# Design review: a minibinder against a DUF2513 domain-containing protein

The starting design was a 64-residue minibinder that laid two helices across the strands and neighbouring loops of its target, a DUF2513 domain-containing protein.

Target sequence: MKLNEDCVRAVLLDVENEYQFGSFLHLKDFEESQSSKFSKEEIEYTIIRLEEAGFIIATIDWVNARPFYVSVGSLTWKGHEFLDNVRDSKVWSETKVVASKVGSVSLSMLATIASSVITKSLGLN

Starting binder sequence: NKEKERRIRKMREAIKDYIRAAKKELPPDSPEFQAFLLKFYKREAQPNGYEKEFEEVKKKVLSE

A model of the two together, with the target as the first chain:
Amino acid sequence: MKLNEDCVRAVLLDVENEYQFGSFLHLKDFEESQSSKFSKEEIEYTIIRLEEAGFIIATIDWVNARPFYVSVGSLTWKGHEFLDNVRDSKVWSETKVVASKVGSVSLSMLATIASSVITKSLGLN
Amino acid sequence: NKEKERRIRKMREAIKDYIRAAKKELPPDSPEFQAFLLKFYKREAQPNGYEKEFEEVKKKVLSE
């Protein structure tokens, strides 16, 4: 299964917008906002990879190599930094264009590209 | 208030979904099933003061 960059950004925005102290987001919360655009499996996979990469704090319970429970707390510092760079839809569009020229990029490389797009837009050559 | 009611409703739904998902993967009389229920209870319900909600929803779902 491949990581969907648009799903990454959408999940991070949901976490930022819905996070409250003492509360968690569950898979249904993401499905309510995102199911018209992304499958349940895409949302699950995105959350798993974001937790693994250290962008979010999440709990995932596994049985038989399948995730059966997902609970998301907050963005990490790394998650906030990435989201701040890609929040603007114009920056995000440019980031995807640059990433497509490289082909398949990691989440870390996507974050690096987004930072470069911001630097260029500010005229810091 | 409305925020507290929303949190309780979300916790009850999370408990229900957890137990139903575990039932799909494991026999309810298995030690593994009971271990997952205890894991959720100690991690999610008990520290946040939802002991009663957990027991109520557990009884309802396991009687289905």

On the binder's first helix, Lys10 formed a salt bridge with target Asp29, while Glu13 and Asp17 paired with target Lys28. Binder Ala14 rested on target His26, and binder Tyr18 lay against target Phe68 and Tyr69 while hydrogen-bonding to Asp61. Further along, binder Ala21 touched target Phe68, and binder Glu25 and Leu26 covered target Val63, the glutamate also pairing with target Arg66.

From the second helix, Phe36 and Phe40 met target Phe68 and Tyr69 respectively, Lys39 and Arg43 paired with target Asp61, and Glu44 hydrogen-bonded to target Tyr69.

All structures and binding outcomes here were computed, not measured. Each step mutated the working design, meaning the best binder up to that point, and was judged against it.

## Step 1: Arg43His

Arg43His was a predicted setback. The arginine had lain against target Thr59 and formed a salt bridge with Asp61. The variant could not be placed reliably on the target, perhaps because histidine is shorter and mostly uncharged.

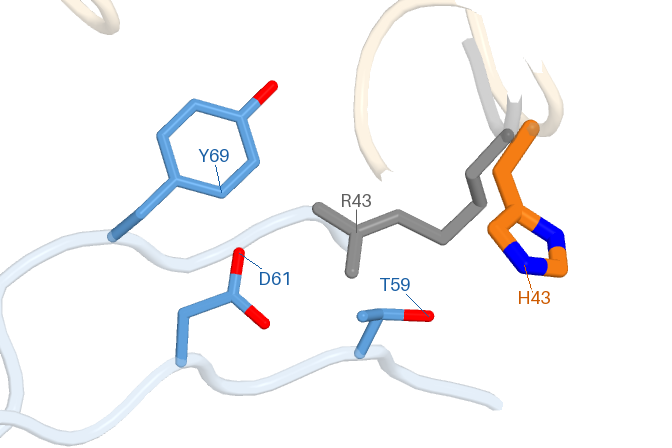
Arg43His beside target Thr59, Asp61 and Tyr69, with the old side chain gray, the new one orange and the target's residues blue. In every panel, a dashed line is a polar contact in that particular model; the discussion ignores those that don't recur across predictions.

## Step 2: Asp17Pro

With Asp17Pro in place, the binder was expected to bind worse. The aspartate had paired with target Lys28. Proline carries no charge and tends to disrupt a helix, either of which could explain why no dependable binding arrangement emerged.

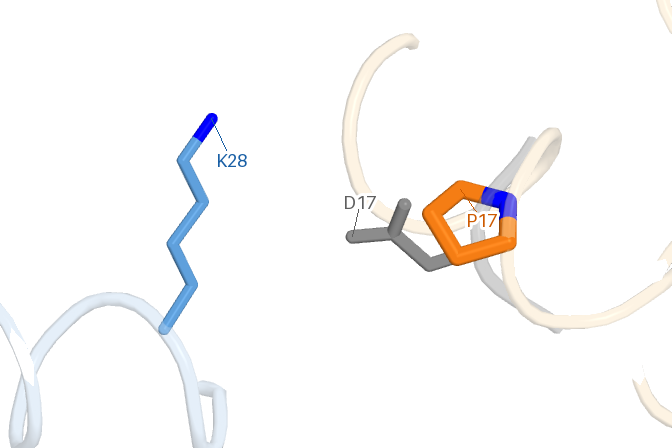
Asp17Pro beside target Lys28.

## Step 3: Glu25Asp + Lys39Ser + Arg43Gln

As a result of these mutations, predicted affinity was lost. They removed the positive charges facing target Asp61 and shortened the acid reaching target Arg66. Weaker charge pairing was a plausible cause, though the variant's position was uncertain.

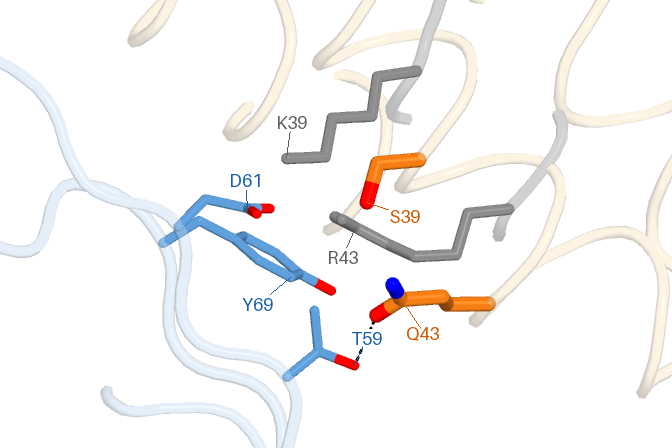
Arg43Gln and Lys39Ser near target Thr59, Asp61 and Tyr69.

## Step 4: Tyr18Val + Ala21Val + Glu44Leu

This combination was a large computed setback. It removed the ring lying on target Phe68 and Tyr69, added bulk beside Phe68, and took away hydrogen-bond partners of target Asp61 and Tyr69. No trustworthy complex was available to show which mattered most.

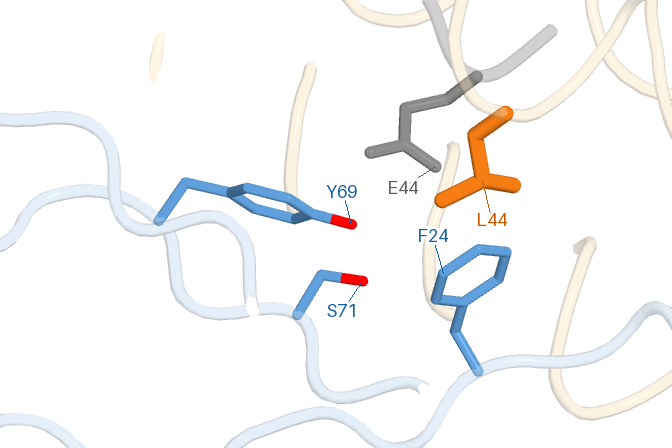
Glu44Leu near target Phe24, Tyr69 and Ser71.

## Step 5: Ala21Gly

With Ala21Gly, the binder was predicted to bind better, and this became the working design. Alanine had pressed on target Phe68, whereas glycine only grazed it. Binder Ala22 now met that ring, and binder Tyr18 settled against target Asp61. Glycine usually costs helix stability, but losing the methyl group apparently let its neighbours fit more closely.

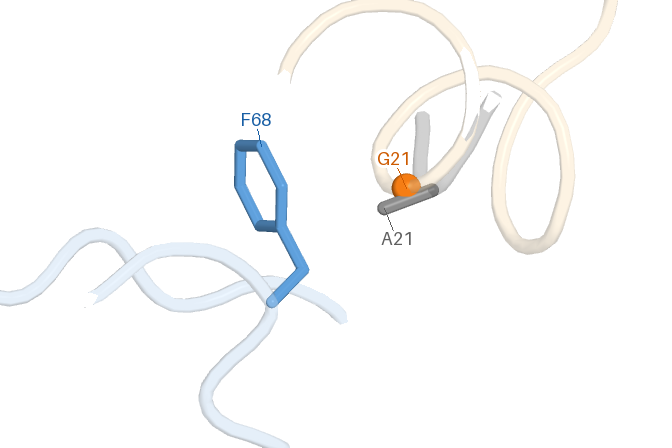
Ala21Gly beside target Phe68.

## Step 6: Arg7Ile + Leu26Tyr + Arg43Ala

These changes cost a great deal of predicted affinity. Binder Arg7 had hydrogen-bonded to the backbone of target Phe21, Leu26 had covered target Val63, and Arg43 had paired with target Asp61. The variant had no reliable placement. Losing Arg43 may have contributed, as the histidine substitution suggested.

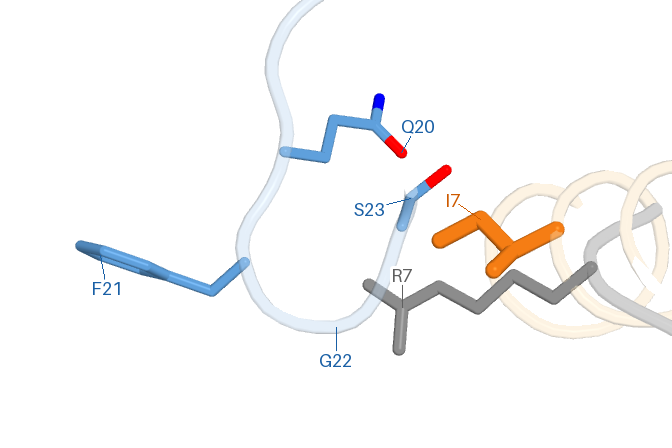
Arg7Ile near target Gln20, Phe21, Gly22 and Ser23.

## Step 7: Glu3Leu + Ala14Arg + Lys39His

The predicted result was a severe setback. Binder Glu3 had hardly reached target Gln20, but Ala14 had sat against target His26 and Lys39 had paired with target Asp61. Crowding by arginine or a lost salt bridge could have been responsible, but the modelled complex was too uncertain to tell.

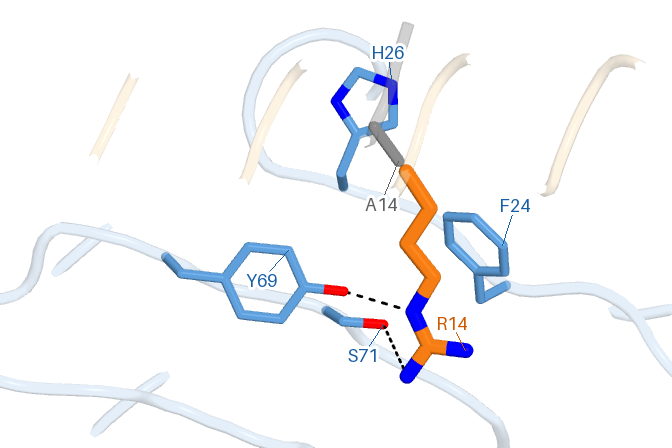
Ala14Arg among target Phe24, His26, Tyr69 and Ser71.

## Step 8: Ala14Phe + Ala22Trp + Phe40Gln

Carrying these mutations, the binder was expected to bind far worse. Large rings replaced alanines that had fitted against target His26 and Phe68, and a polar amide replaced the ring on target Tyr69. No convincing fit emerged, possibly because the alanine sites had little spare room.

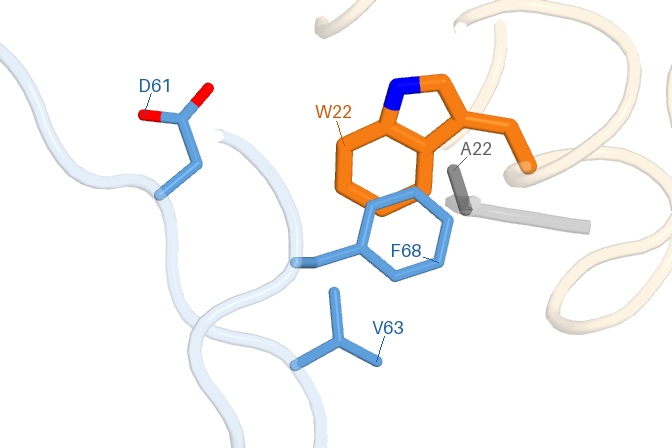
Ala22Trp near target Asp61, Val63 and Phe68.

## Step 9: Ala22Leu + Phe36His + Glu44Asp

Modelled affinity fell with this set. Binder Leu22 and His36 both kept contact with target Phe68, but the histidine lacked the phenylalanine's contact with target Val63. The shorter Asp44 scarcely reached target Tyr69 and lost the hydrogen bond. The effects of these losses could not be separated.

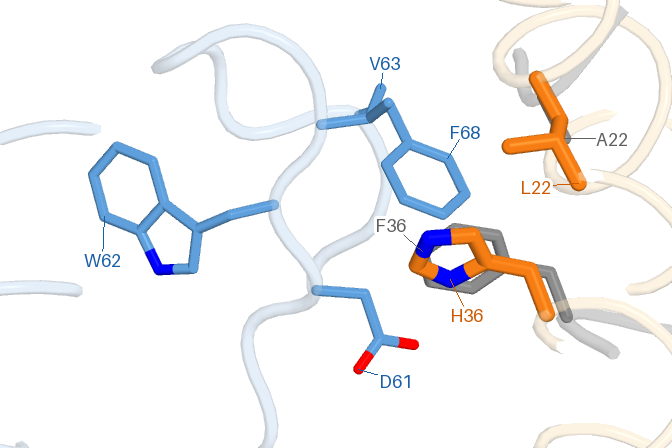
Phe36His and Ala22Leu near target Asp61, Trp62, Val63 and Phe68.

## Step 10: Leu26Tyr + Phe40Ile + Glu44Val

Together these were a major predicted setback. Binder Phe40 and Glu44 had both held target Tyr69, and Leu26 had lain on target Val63. The new geometry was unresolved, but isoleucine and valine offer neither a ring nor a side-chain hydrogen bond, which may have left target Tyr69 poorly matched.

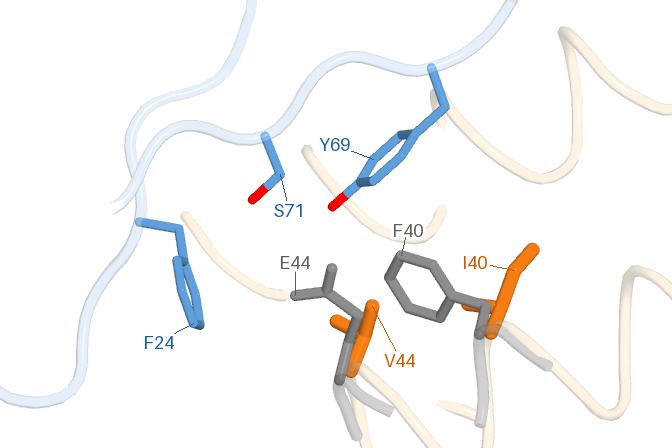
Glu44Val and Phe40Ile, laid onto the earlier design's pose, near target Phe24, Tyr69 and Ser71.

## Step 11: Lys10Arg + Leu26Met + Phe36Ile

With this trio in place, predicted binding was much worse. Binder Lys10 had paired with target Asp29, while Leu26 and Phe36 had covered the target's Val63 and Phe68 patch. Charge and hydrophobic character were preserved, so shape may have mattered, but there was no dependable structure to confirm it.

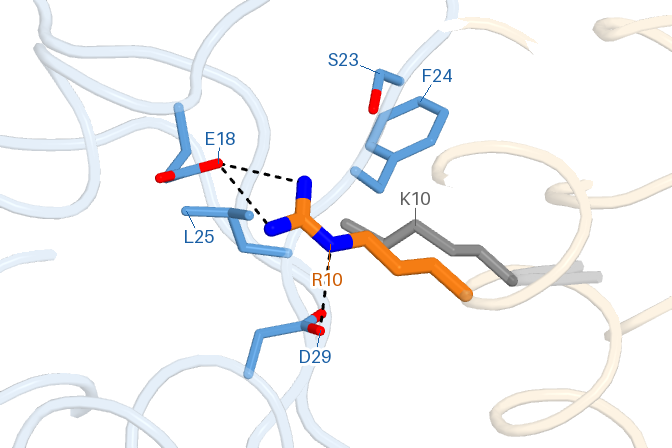
Lys10Arg near target Ser23, Phe24, Leu25 and Asp29.

## Step 12: Ile8Arg + Asp17Ile + Tyr18Phe

As a result of these mutations, predicted affinity was gained, and all three entered the working design. Binder Ile17 gave up the salt bridge to target Lys28 but nestled against target His26, Lys28 and Tyr69, whose rings and lysine methylenes plausibly suited a hydrophobic partner. Binder Phe18 kept the tyrosine's packing without its hydrogen bond to target Asp61, and position 8 made no lasting contact before or after.

Elsewhere, binder Ala14 shifted from target His26 to Phe24, Lys10 lost its salt bridge to target Asp29, and Glu44 lost its hydrogen bond to target Tyr69. Better packing seemed to outweigh those losses, though this step isolated no single mutation.

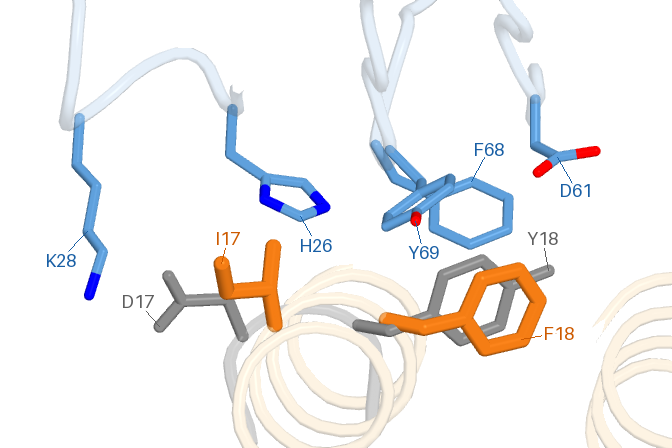
Tyr18Phe and Asp17Ile among target His26, Lys28, Asp61, Phe68 and Tyr69.

## Step 13: Ile17Gln + Ala22Val + Leu26Met

This set was a large setback in the predictions. It put a polar group where binder Ile17 had met target His26, Lys28 and Tyr69, a branched residue beside target Phe68, and a more flexible one by target Val63. Any of these might have spoiled the fit, and the variant's placement remained doubtful.

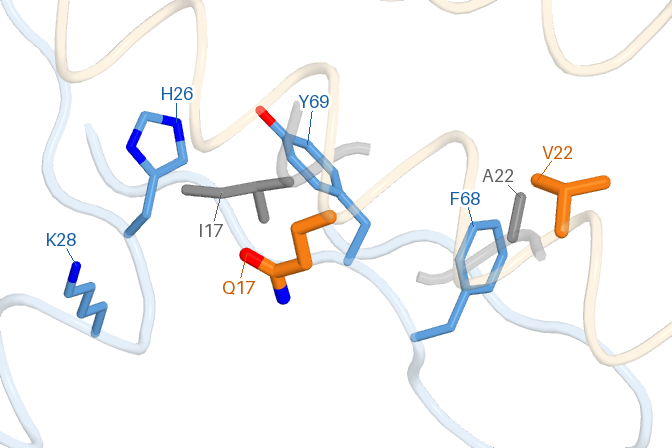
Ile17Gln and Ala22Val near target His26, Lys28, Phe68 and Tyr69.

## Step 14: Arg7Gln + Glu25Val + Glu44Met

With these substitutions, the binder was expected to bind much more weakly. Binder Glu25 had rested on target Val63, while Arg7 and Glu44 had only brushed the target. Such modest contacts did not explain so large a drop, and the variant yielded no reliable complex.

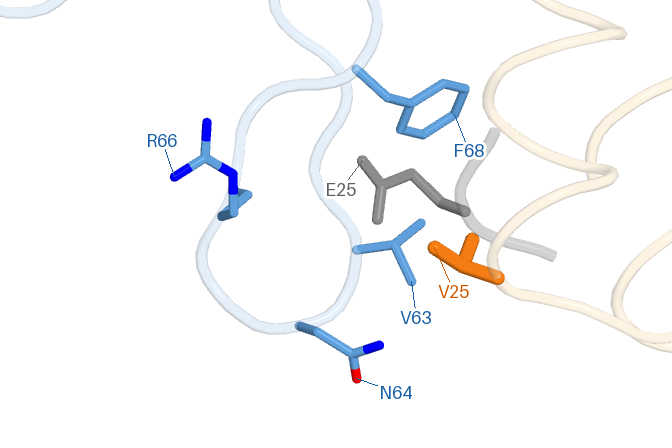
Glu25Val near target Val63, Asn64, Arg66 and Phe68.

## Step 15: Arg6Tyr + Arg7Leu + Phe36His

Computed affinity rose with these mutations, and all were carried forward. Binder Leu7 lay against target Gly22 and Ser23, on a loop that Arg7 had only skimmed, and binder Lys10 gained a hydrogen bond to the backbone of target Phe24. Binder Tyr6 lost the arginine's hydrogen bonds to target Gln20 and the Phe21 backbone, while His36 kept target Phe68 but not Val63. A closer fit along the loop may have driven the gain. His36 had also appeared in the weaker variant of step 9, so its own value stayed unclear.

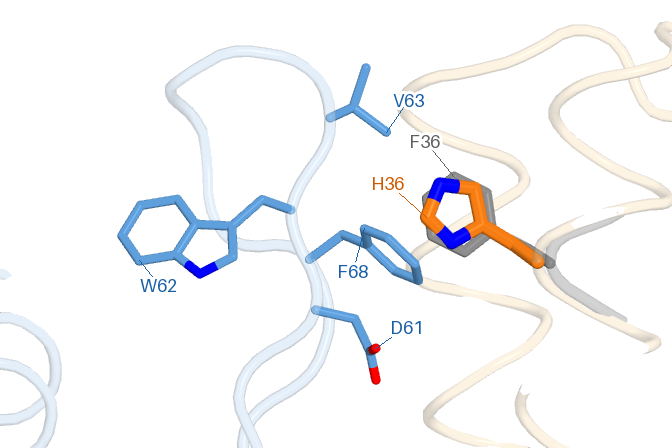
Phe36His near target Asp61, Trp62, Val63 and Phe68.

## Step 16: Ile17Glu + Phe18Tyr + Glu44Asn

The computed outcome was a heavy setback. Binder Glu17 restored a salt bridge to target Lys28 and Tyr18 a hydrogen bond to target Asp61, but position 17 lost target Tyr69 and Asn44 made no stable contact. Binder Lys10 lost its backbone hydrogen bond, Glu13 and Glu25 lost some packing, and binder Lys24 came near the like charge of target Lys40. The regained polar bonds apparently could not compensate.

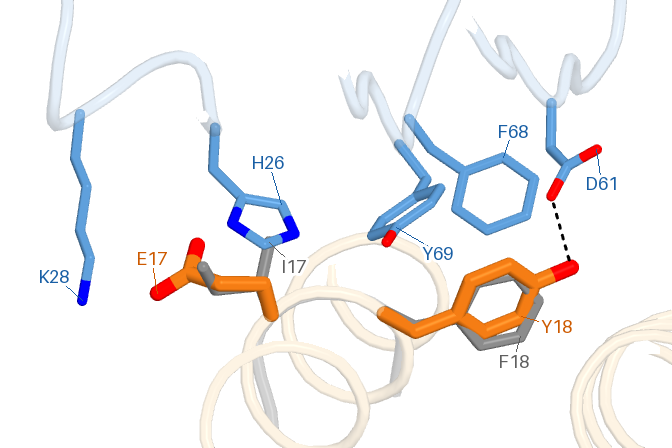
Phe18Tyr and Ile17Glu among target His26, Lys28, Asp61, Phe68 and Tyr69.

## Step 17: Lys10Leu + Ala22Asp + Glu25His

With these in place, the binder was predicted to bind far worse. They removed the amine bonded to the backbone of target Phe24, set a charge beside target Phe68, and withdrew the acid paired with target Arg66. Each was a plausible liability, although the variant could not be positioned with confidence.

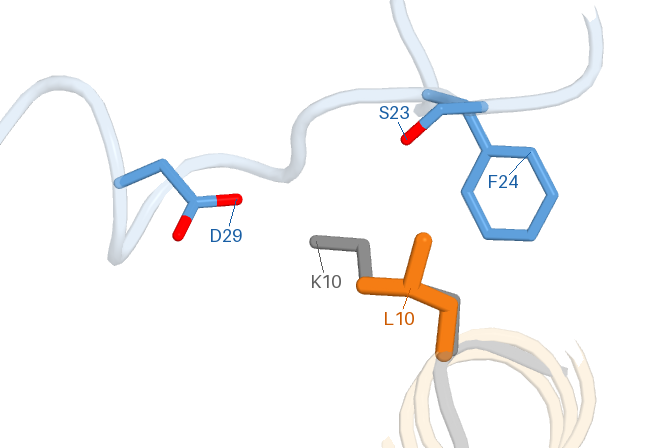
Lys10Leu, laid onto the earlier design's pose, near target Ser23, Phe24 and Asp29.

## Step 18: Ile17Asp

As a result of Ile17Asp alone, much predicted affinity was lost. Where isoleucine had fitted against target His26, Lys28 and Tyr69, aspartate only grazed Phe68 and Tyr69 and did not recover its original salt bridge. Binder Glu13 also let go of target Lys28, Ala14 moved back to target His26, and Lys24 approached target Lys40. This reversal isolated the importance of Ile17 in the working design, probably as a hydrophobic anchor for the helix.

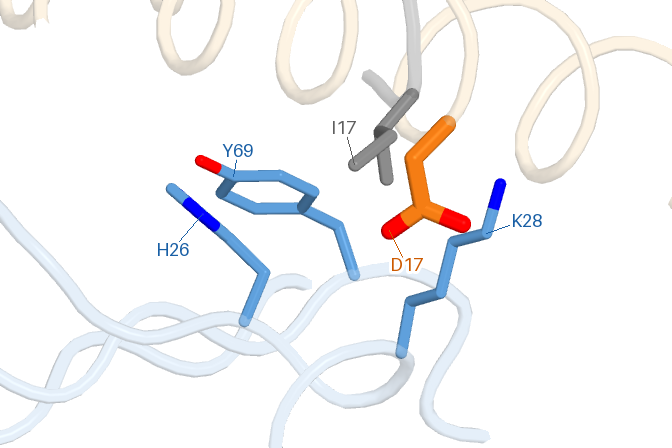
Ile17Asp beside target His26, Lys28 and Tyr69.

## Step 19: Phe18Tyr + Glu25Asp + Lys39Arg

These conservative swaps were a large predicted setback. Binder Tyr18 kept its packing and added a hydrogen bond to target Asp61, but Arg39 hardly reached that acid, losing the lysine's salt bridge. Binder Asp25 still paired with target Arg66 but no longer lay along it. Those losses may have contributed, as may the cost of burying a hydroxyl.

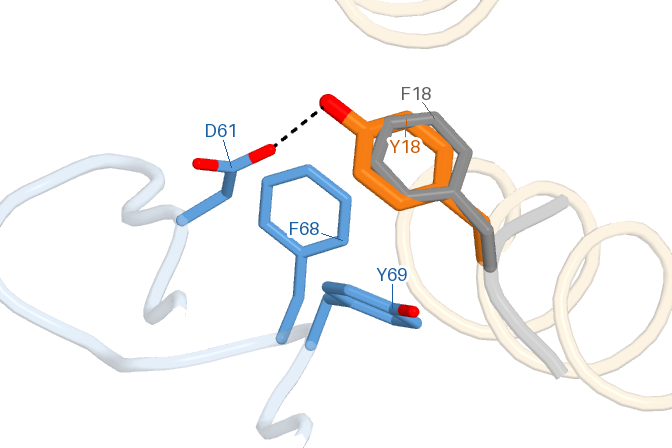
Phe18Tyr beside target Asp61, Phe68 and Tyr69.

## The resulting design

The best design was the one from step 15, predicted to bind far better than the start and modelled with a confident interface. It carried Arg6Tyr + Arg7Leu + Ile8Arg + Asp17Ile + Tyr18Phe + Ala21Gly + Phe36His.

Final binder sequence: NKEKEYLRRKMREAIKIFIRGAKKELPPDSPEFQAHLLKFYKREAQPNGYEKEFEEVKKKVLSE

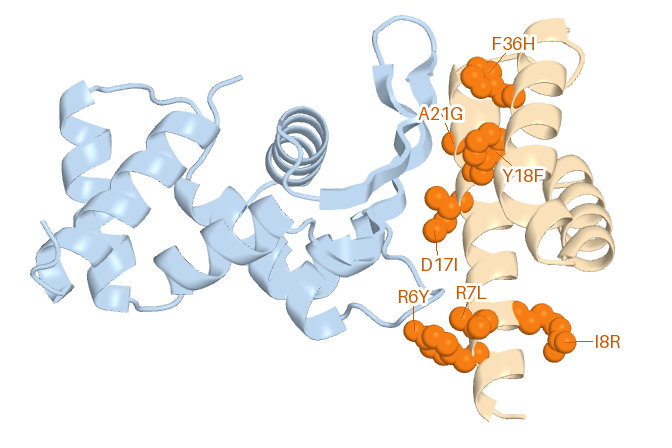
The whole final complex, with the target pale blue, the binder pale orange and the side chains that differ from the start as orange spheres.

## What this target wants from a binder

The predictions favored a close hydrophobic fit around target His26, Phe68 and Tyr69. The firmest evidence, from single mutations, supported isoleucine over aspartate at binder position 17 and glycine over alanine at 21. Combined mutations gave less direct support for phenylalanine at binder positions 18 and 40 and small side chains at 14 and 22. Binder Leu26 and His36 completed the cover over target Val63 and Phe68.

Around that core, the favored design kept matched charges: binder Lys39 and Arg43 at target Asp61, Glu13 at target Lys28, and Glu25 at target Arg66. Of these, only Arg43 was tested alone. Binder Leu7 and Lys10 held the target loop from Gly22 to Phe24, through packing and a backbone hydrogen bond respectively.

The predictions disfavored variants that crowded the small positions, removed positive charge facing target Asp61, or replaced binder Ile17 with a polar residue. Variants that regained a hydrogen bond or salt bridge while giving up packing were still predicted to bind worse.